# Mutating a minibinder against an ABC transporter ATP-binding protein

The starting design was a 78-residue minibinder built from β-strands and a helix, and it had no reliably predicted position on its target, an ABC transporter ATP-binding protein from Bacteroidota. All structures and binding changes here were computed, not observed.

Target: MLTIATEKIGKKYRREWIFRHVDLTLNAGTSYTFVGPNGSGKSTLLQLLAGNLPHTEGNLTYSQDATLIDPDSWFRQVSIAAPYLELVEELTLDELLTFHQTFKPFRNNLTTEAVADRLLLTHARHKEIKYFSSGMKQRVKLGLAFFSNAPVVILDEPTANLDRQGAAWYHEQVRQLGPDQLLLIGSNQPEEYDFCPNVLDVMQWK

Starting design: ERRSYTYELPTQRKSRDYRITVEIEEDDDGLTVRLRETGRRGPDYSASFRLPVSREKIRRLREKAKPYLENLLGGELE

Modelled complex:
């Protein structure tokens, strides 16, 4: 079982603590949602848990079945979709999927064609992403997170720019997550996490 | 004209000499991206692929590929 554990974790920018004394045990097989107002530190905490951002104090450990995972290679266990992580929109969808899989293979040996089909974007495979609607771009971001072969899936504001059909697609992908996967969500919109049993308010650590 | 760019991902800890190097070579017909990972517990890892794109597209990709790779690799490329 994959676990992310924090002990007294804090993150400081300049002279301001974004959060402090964060104690967490996040286990695969379920989902956790971090809520709080914009600017409360949700994205910062998610980036820290992803290994993309160093903590200022405390201890952060990753383990699989009580065996520590080397933090230098943690990125291989994580996929992330977030508003501030932009696609390379000058590529076609097929080119982007080909580029992505070199660094993060798709789960179950999915081909780029199969991924495009799961995105409901087979018709747009050869179209440059810069011409996609905002909803299509959001589905691509989410698909890269869901379909990458990484047990930890991190989603920051996952239904931004999605209509009702896109939100339904998102919920279906969440439903298909397996028992060995860990889902972490940053959200202010209850509809994005209405399935989630673990809801944590980041303000408790301010 | 061929150009090559090399980026290194600095380790977040000093307990090991872990390094990820990304080399991007461009020519008139596309990009070749090479990844090398050293200092892991197993053998060194390397992978490469060729992405055939137009020369105009290559110039725009250089500006956007770095942050995209930083997200994928979990760190800041140097």
């Amino acid at each position: 079982m994959l676990t992310i554990a924090t002990e007294k974790i804090g993150k400081k920018y300049r002279r301001e603590w974004i959060f402090r004394h964060v104690d967490l045990t996040l286990n695969a097989g379920t989902s956790y949602t971090f809520v709080g107002p914009n600017g409360s530190g949700k994205s910062t905490l998610l980036q820290l848990l992803a290994g993309n951002l160093p903590h200022t104090e405390g201890n952060l450990t990753y383990s699989q079945d009580a065996t520590l995972i080397d933090p230098d290679s943690w990125f291989r266990q994580v996929s992330i979709a977030a508003p501030y992580l932009e696609l390379v929109e000058e590529l076609t969808l097929d080119e982007l999927l080909t580029f992505h899989q070199t660094f993060k293979p798709f789960r179950n040996n999915l081909t780029t064609e199969a991924v495009a089909d799961r995105l409901l974007l087979t018709h747009a495979r050869h179209k440059e992403i810069k011409y996609f609607s905002s909803g299509m771009k959001q589905r691509v971001k989410l698909g890269l997170a869901f379909f990458s072969n990484a047990p930890v899936v991190i989603l920051d504001e996952p239904t931004a720019n999605l209509d009702r059909q896109g939100a339904a697609w998102y919920h279906e992908q969440v439903r298909q997550l397996g028992p060995d996967q860990l889902l972490l969500i940053g959200s202010n919109q209850p509809e994005e996490y209405d399935f989630c049993p673990n809801v944590l308010d980041v303000m408790q650590w301010k | 004209e061929r150009r090559s760019y090399t980026y290194e991902l600095p380790t977040q800890r000093k307990s090991r000499d872990y390094r990820i190097t990304v080399e991007i070579e461009e020519d008139d017909d596309g990009l070749t991206v090479r990844l090398r990972e050293t200092g892991r517990r197993g053998p060194d890892y390397s992978a490469s692929f060729r992405l055939p794109v137009s020369r105009e597209k290559i110039r725009r990709l250089r500006e956007k590929a770095k942050p995209y790779l930083e997200n994928l690799l979990g760190g800041e490329l140097e």

Each mutant was made from the baseline, the best design up to that point. Mutated positions are always the binder's.

## Mutant 1: Y to S at position 18, E to K at 37, F to D at 49, Y to A at 68

Predicted affinity worsened with these mutations. They stripped aromatic rings from a loop (18), a strand (49) and the helix (68), and reversed a strand charge (37). Neither design docked reliably, so no contact explained the decline.

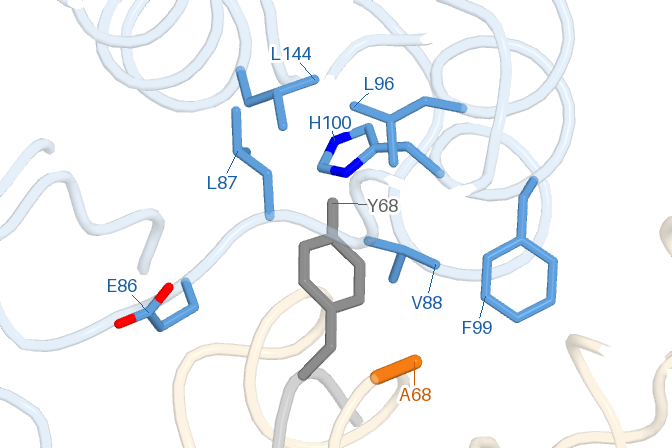
Y to A at position 68 with target L87, V88, L96, F99 and H100; old side chains are gray, new ones orange and target residues blue. Dashes in these pictures mark polar contacts in a single prediction; the discussion ignores those that don't recur across predictions.

## Mutant 2: K to V at position 57

Modelled binding after this mutation was worse than the baseline's. Valine removed a charge from the helix and generally favors helices less than lysine does, but without a settled pose the cause remained open.

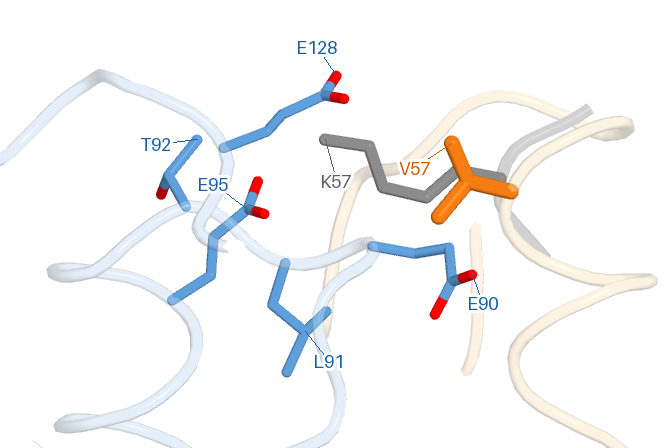
K to V at position 57 with target E90, E95 and E128.

## Mutant 3: T to M at position 11, S to E at 48

With this pair, predicted binding went up sharply. A defined pose appeared, with loop residue M11 resting against target D72 and strand residue E48 grazing target T102. Such modest contacts hardly explained the size of the gain, and neither mutation was tested alone. This became the baseline.

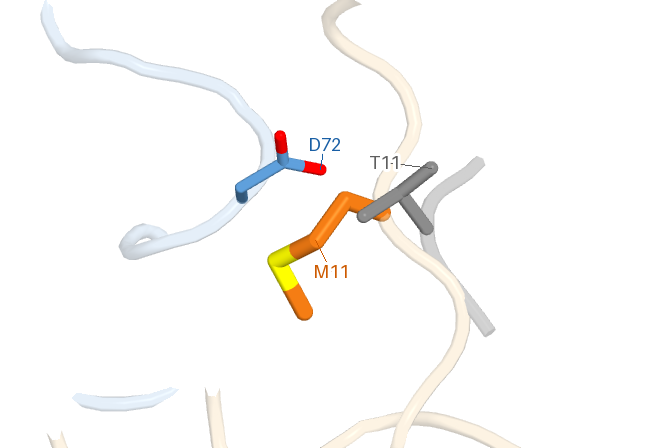
T to M at position 11 with target D72.

## Mutant 4: N to R at position 71, L to Y at 72

This mutant was predicted to bind far more loosely than the baseline. On the helix, N71 had lain against target L85, and L72 against target K104. With the larger side chains, the pose became uncertain. Crowding at either position was a plausible cause.

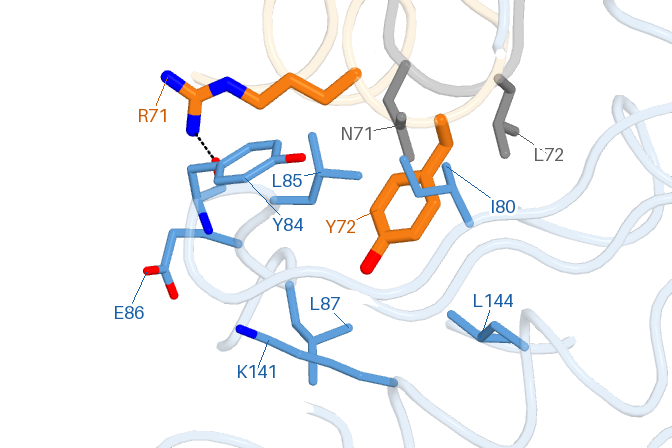
N to R at position 71 and L to Y at 72, with target I80, Y84, L85 and L87.

## Mutant 5: L to R at position 51, L to F at 69

Predicted affinity worsened greatly, and reliable docking was lost. Strand residue L51 had touched target L91 and E95, while helix residue L69 had sat against target F99 and F103. A charge beside a leucine or a bulky ring among phenylalanines could each have upset that packing.

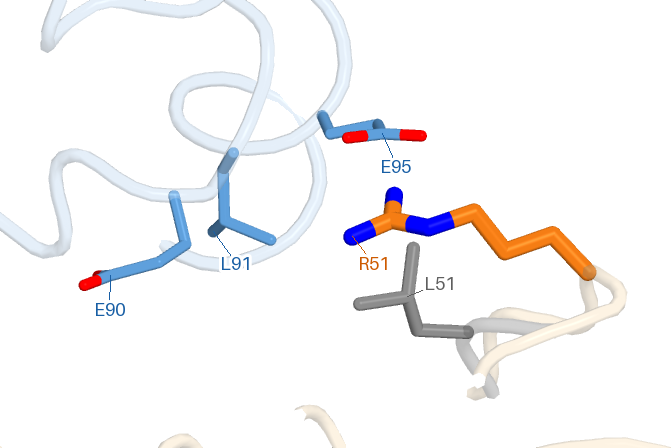
L to R at position 51, overlaid on the earlier pose, with target E90, L91 and E95.

## Mutant 6: R to P at position 16, L to M at 35, Y to F at 45, K to R at 64

Computed binding after these mutations was better than the baseline's. On the helix, R64 kept the lysine's contact with target V88 and salt bridge to E90, and added a bridge to target E86. Arginine's broad charged group suits neighboring acids, though its share of the gain was not isolated.

On the strands, M35 touched target F103 as leucine had, while F45 gave up tyrosine's hydrogen bond to the target T102 backbone and only brushed target R76. Loop position 16 made no lasting contact in either form. All four mutations were carried forward.

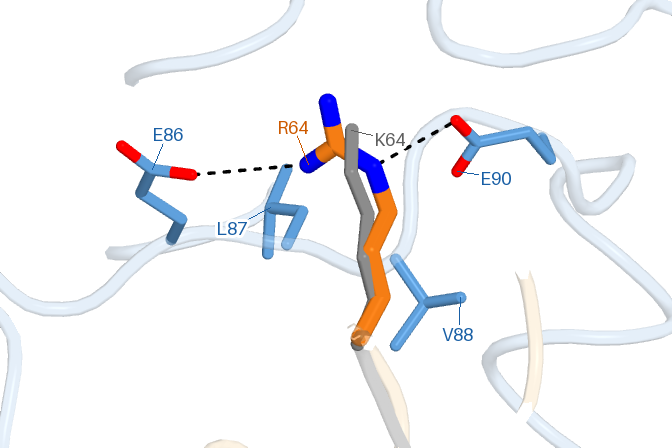
K to R at position 64 with target E86, L87, V88 and E90.

## Mutant 7: R to E at position 2

With this charge reversal, predicted binding went down. Neither residue at this loop position held a contact with the target. Elsewhere, binder R40 came near target R76, a possible repulsion, but the link to the mutation was unclear.

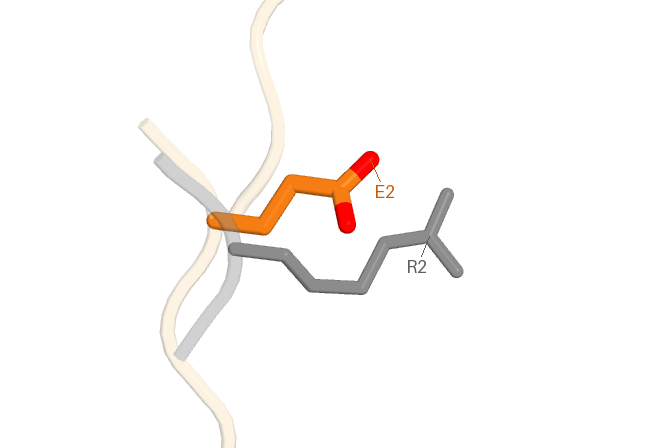
R to E at position 2, with no target residue close enough to draw.

## Mutant 8: S to P at position 54

This mutant was predicted to bind more tightly and became the baseline. Neither serine nor proline engaged the target, so contacts offered no explanation. Proline may have stiffened the loop leading into the helix.

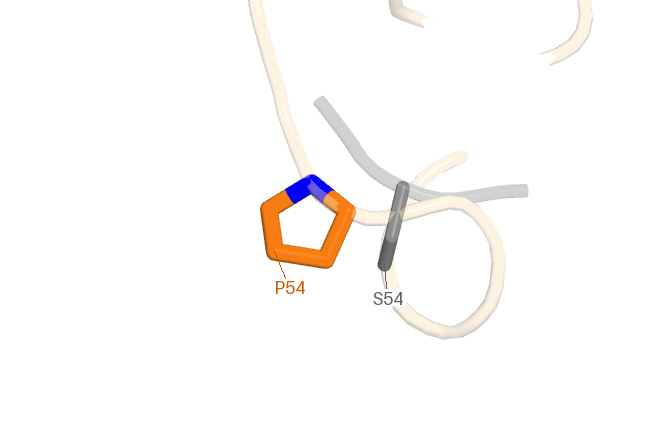
S to P at position 54, with no target residue within drawing range.

## Mutant 9: R to V at position 64

Predicted affinity worsened steeply. Valine still touched target V88 but lost arginine's packing and salt bridge with target E90. Farther along the helix, binder L72 lost contact with target K104. A short nonpolar side chain seemed a poor match for this acidic loop.

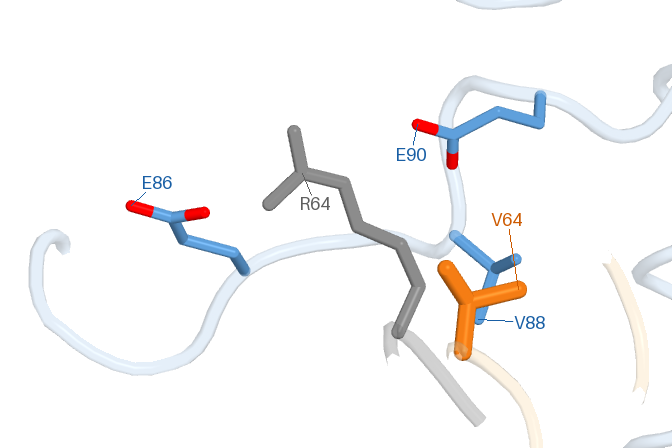
R to V at position 64 with target E86, V88 and E90.

## Mutant 10: E to R at position 37, E to L at 48, K to M at 57, L to F at 72

Modelled binding after these mutations was far worse than the baseline's, with no dependable pose. Binder E37 had formed a salt bridge with target R76, and binder K57 another with target E128. Both charge pairings were removed, and R37 may have repelled R76. Binder E48 had only skimmed target T102, while L72 had leaned on target K104. The damage could not be assigned to one mutation.

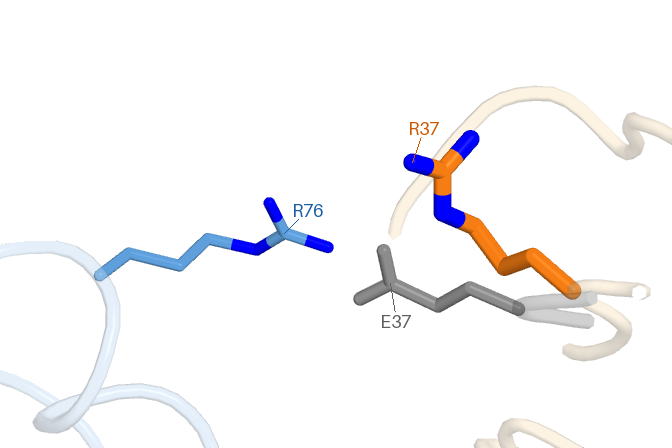
E to R at position 37, overlaid on the earlier pose, with target R76.

## Mutant 11: L to A at position 69, N to D at 71

With this pair, predicted binding stayed about level, and the baseline was kept. A69 still touched target F103 but no longer F99, and D71 retained the contact with target L85. Binder A47 and F49 lost target F103, while binder V22 gained it and binder F45 settled against target R76 and P105. This repacking may have offset the smaller side chain.

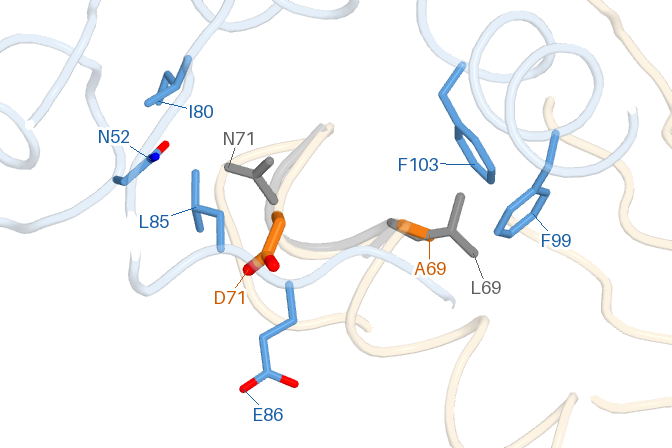
L to A at position 69 and N to D at 71, with target L85, F99 and F103.

## Mutant 12: M to R at position 35, R to Y at 60, L to V at 69, N to Y at 71

This mutant was predicted to bind far more loosely, despite several new contacts. R35 kept touching target F103 and hydrogen-bonded to its backbone, but brought a positive charge near target R76. On the helix, Y60 still met target E90, and V69 still met target F99 and F103. Y71 kept target L85 and added packing and a backbone hydrogen bond with target I80.

Meanwhile, binder M11 and Q12 both lost target D72. That loss and the charge repulsion may have outweighed the additions.

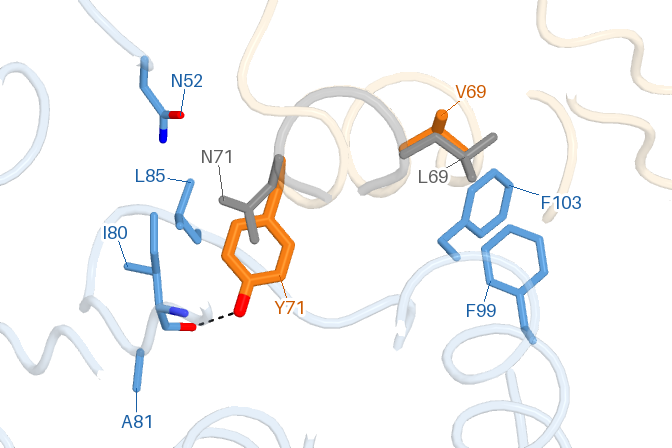
L to V at position 69 and N to Y at 71, with target I80, L85, F99 and F103.

## Mutant 13: R to N at position 64, A to L at 65

Predicted affinity was roughly maintained, and the baseline stayed. N64 replaced the salt bridge to target E90 with a hydrogen bond and lost target V88. L65 kept alanine's contact with target F99 and reached V88 as well. Unlike the valine mutant, this pair apparently covered both of arginine's roles, polar and nonpolar. Binder R40 again approached target R76, this time without a net cost.

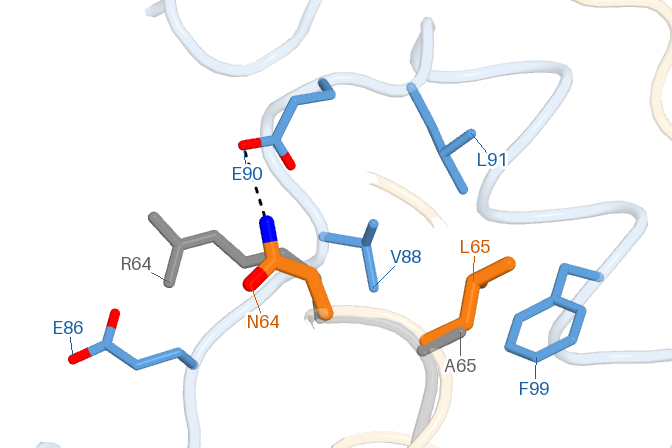
R to N at position 64 and A to L at 65, with target V88, E90 and F99.

## Mutant 14: V to R at position 53

Computed binding after this mutation was better than the baseline's. Valine had made no persistent contact from this loop. Arginine formed a salt bridge with target E95 and a hydrogen bond to the target E90 backbone, so its length and charge probably accounted for the gain. It was carried forward.

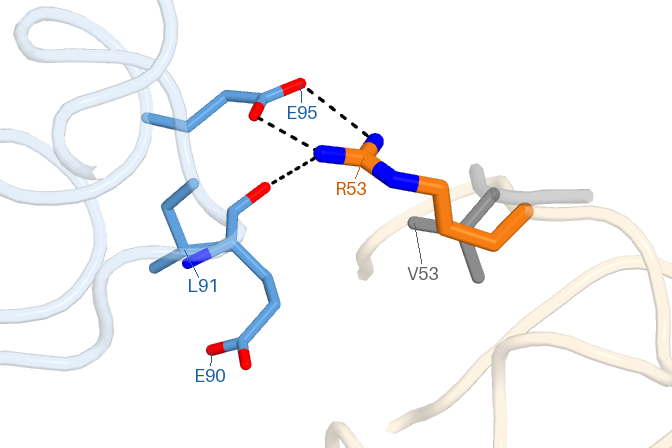
V to R at position 53 with target E90, L91 and E95.

## Mutant 15: E to A at position 37, F to V at 49

With these strand mutations, predicted binding went down sharply. A37 lost the salt bridge to target R76, although binder D44 formed one instead. V49 kept target F99, T102 and F103 but could not reach T98 as the ring had. Binder L51 gained target F99 but lost E95, binder L61 lost target E90, and binder A65 lost target F99. Looser packing, the missing glutamate or both could have been responsible.

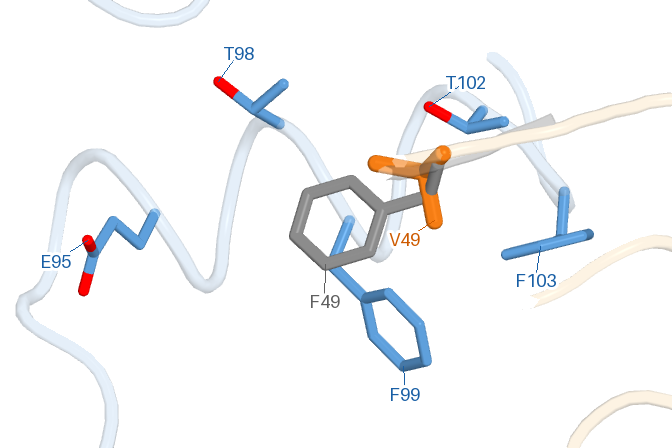
F to V at position 49 with target T98, F99, T102 and F103.

## The final design

The best design was mutant 14, which had a confidently modelled interface and was predicted to bind far better than the start. It carried M11, P16, M35, F45, E48, R53, P54 and R64.

Final design: ERRSYTYELPMQRKSPDYRITVEIEEDDDGLTVRMRETGRRGPDFSAEFRLPRPREKIRRLRERAKPYLENLLGGELE

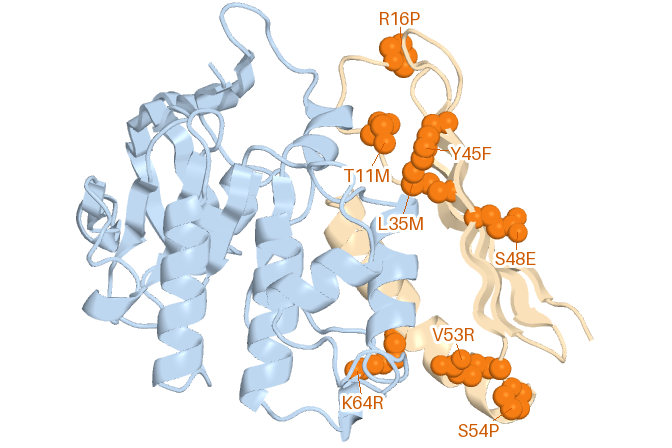
The final complex, with the target pale blue, the binder pale orange and side chains that differ from the start as orange spheres.

## What this target wants from a binder

The predictions favored nonpolar cover over target F99 and F103, supplied by binder V33, M35, A47, F49, A65, Y68 and L69. The aromatic residues reached widely: F49 spanned target T98, F99, T102 and F103, while Y68 touched target L87, V88, L96 and F99 and hydrogen-bonded to H100. Binder L51 extended the packing to target L91, and binder I20 and L73 covered target F75.

Around this patch, the predictions favored complementary charges: binder R53 toward target E95, R60 and R64 toward target E90, and E37 toward target R76. Asparagine could substitute at 64 when paired with leucine at 65. Methionine at 11, beside target D72, arrived with E48 when the pose first settled, and proline at 54 helped without touching the target.

The clearest things to avoid were valine at 64 and, from the single mutations away from that loop's direct partners, glutamate at 2 and valine at 57, the last seen only before a pose had formed. The predictions also disfavored mutants with positive charge at 35 or 37, arginine at 51, a smaller residue at 49, or bulkier residues at 71 or 72, although each of those came with other mutations.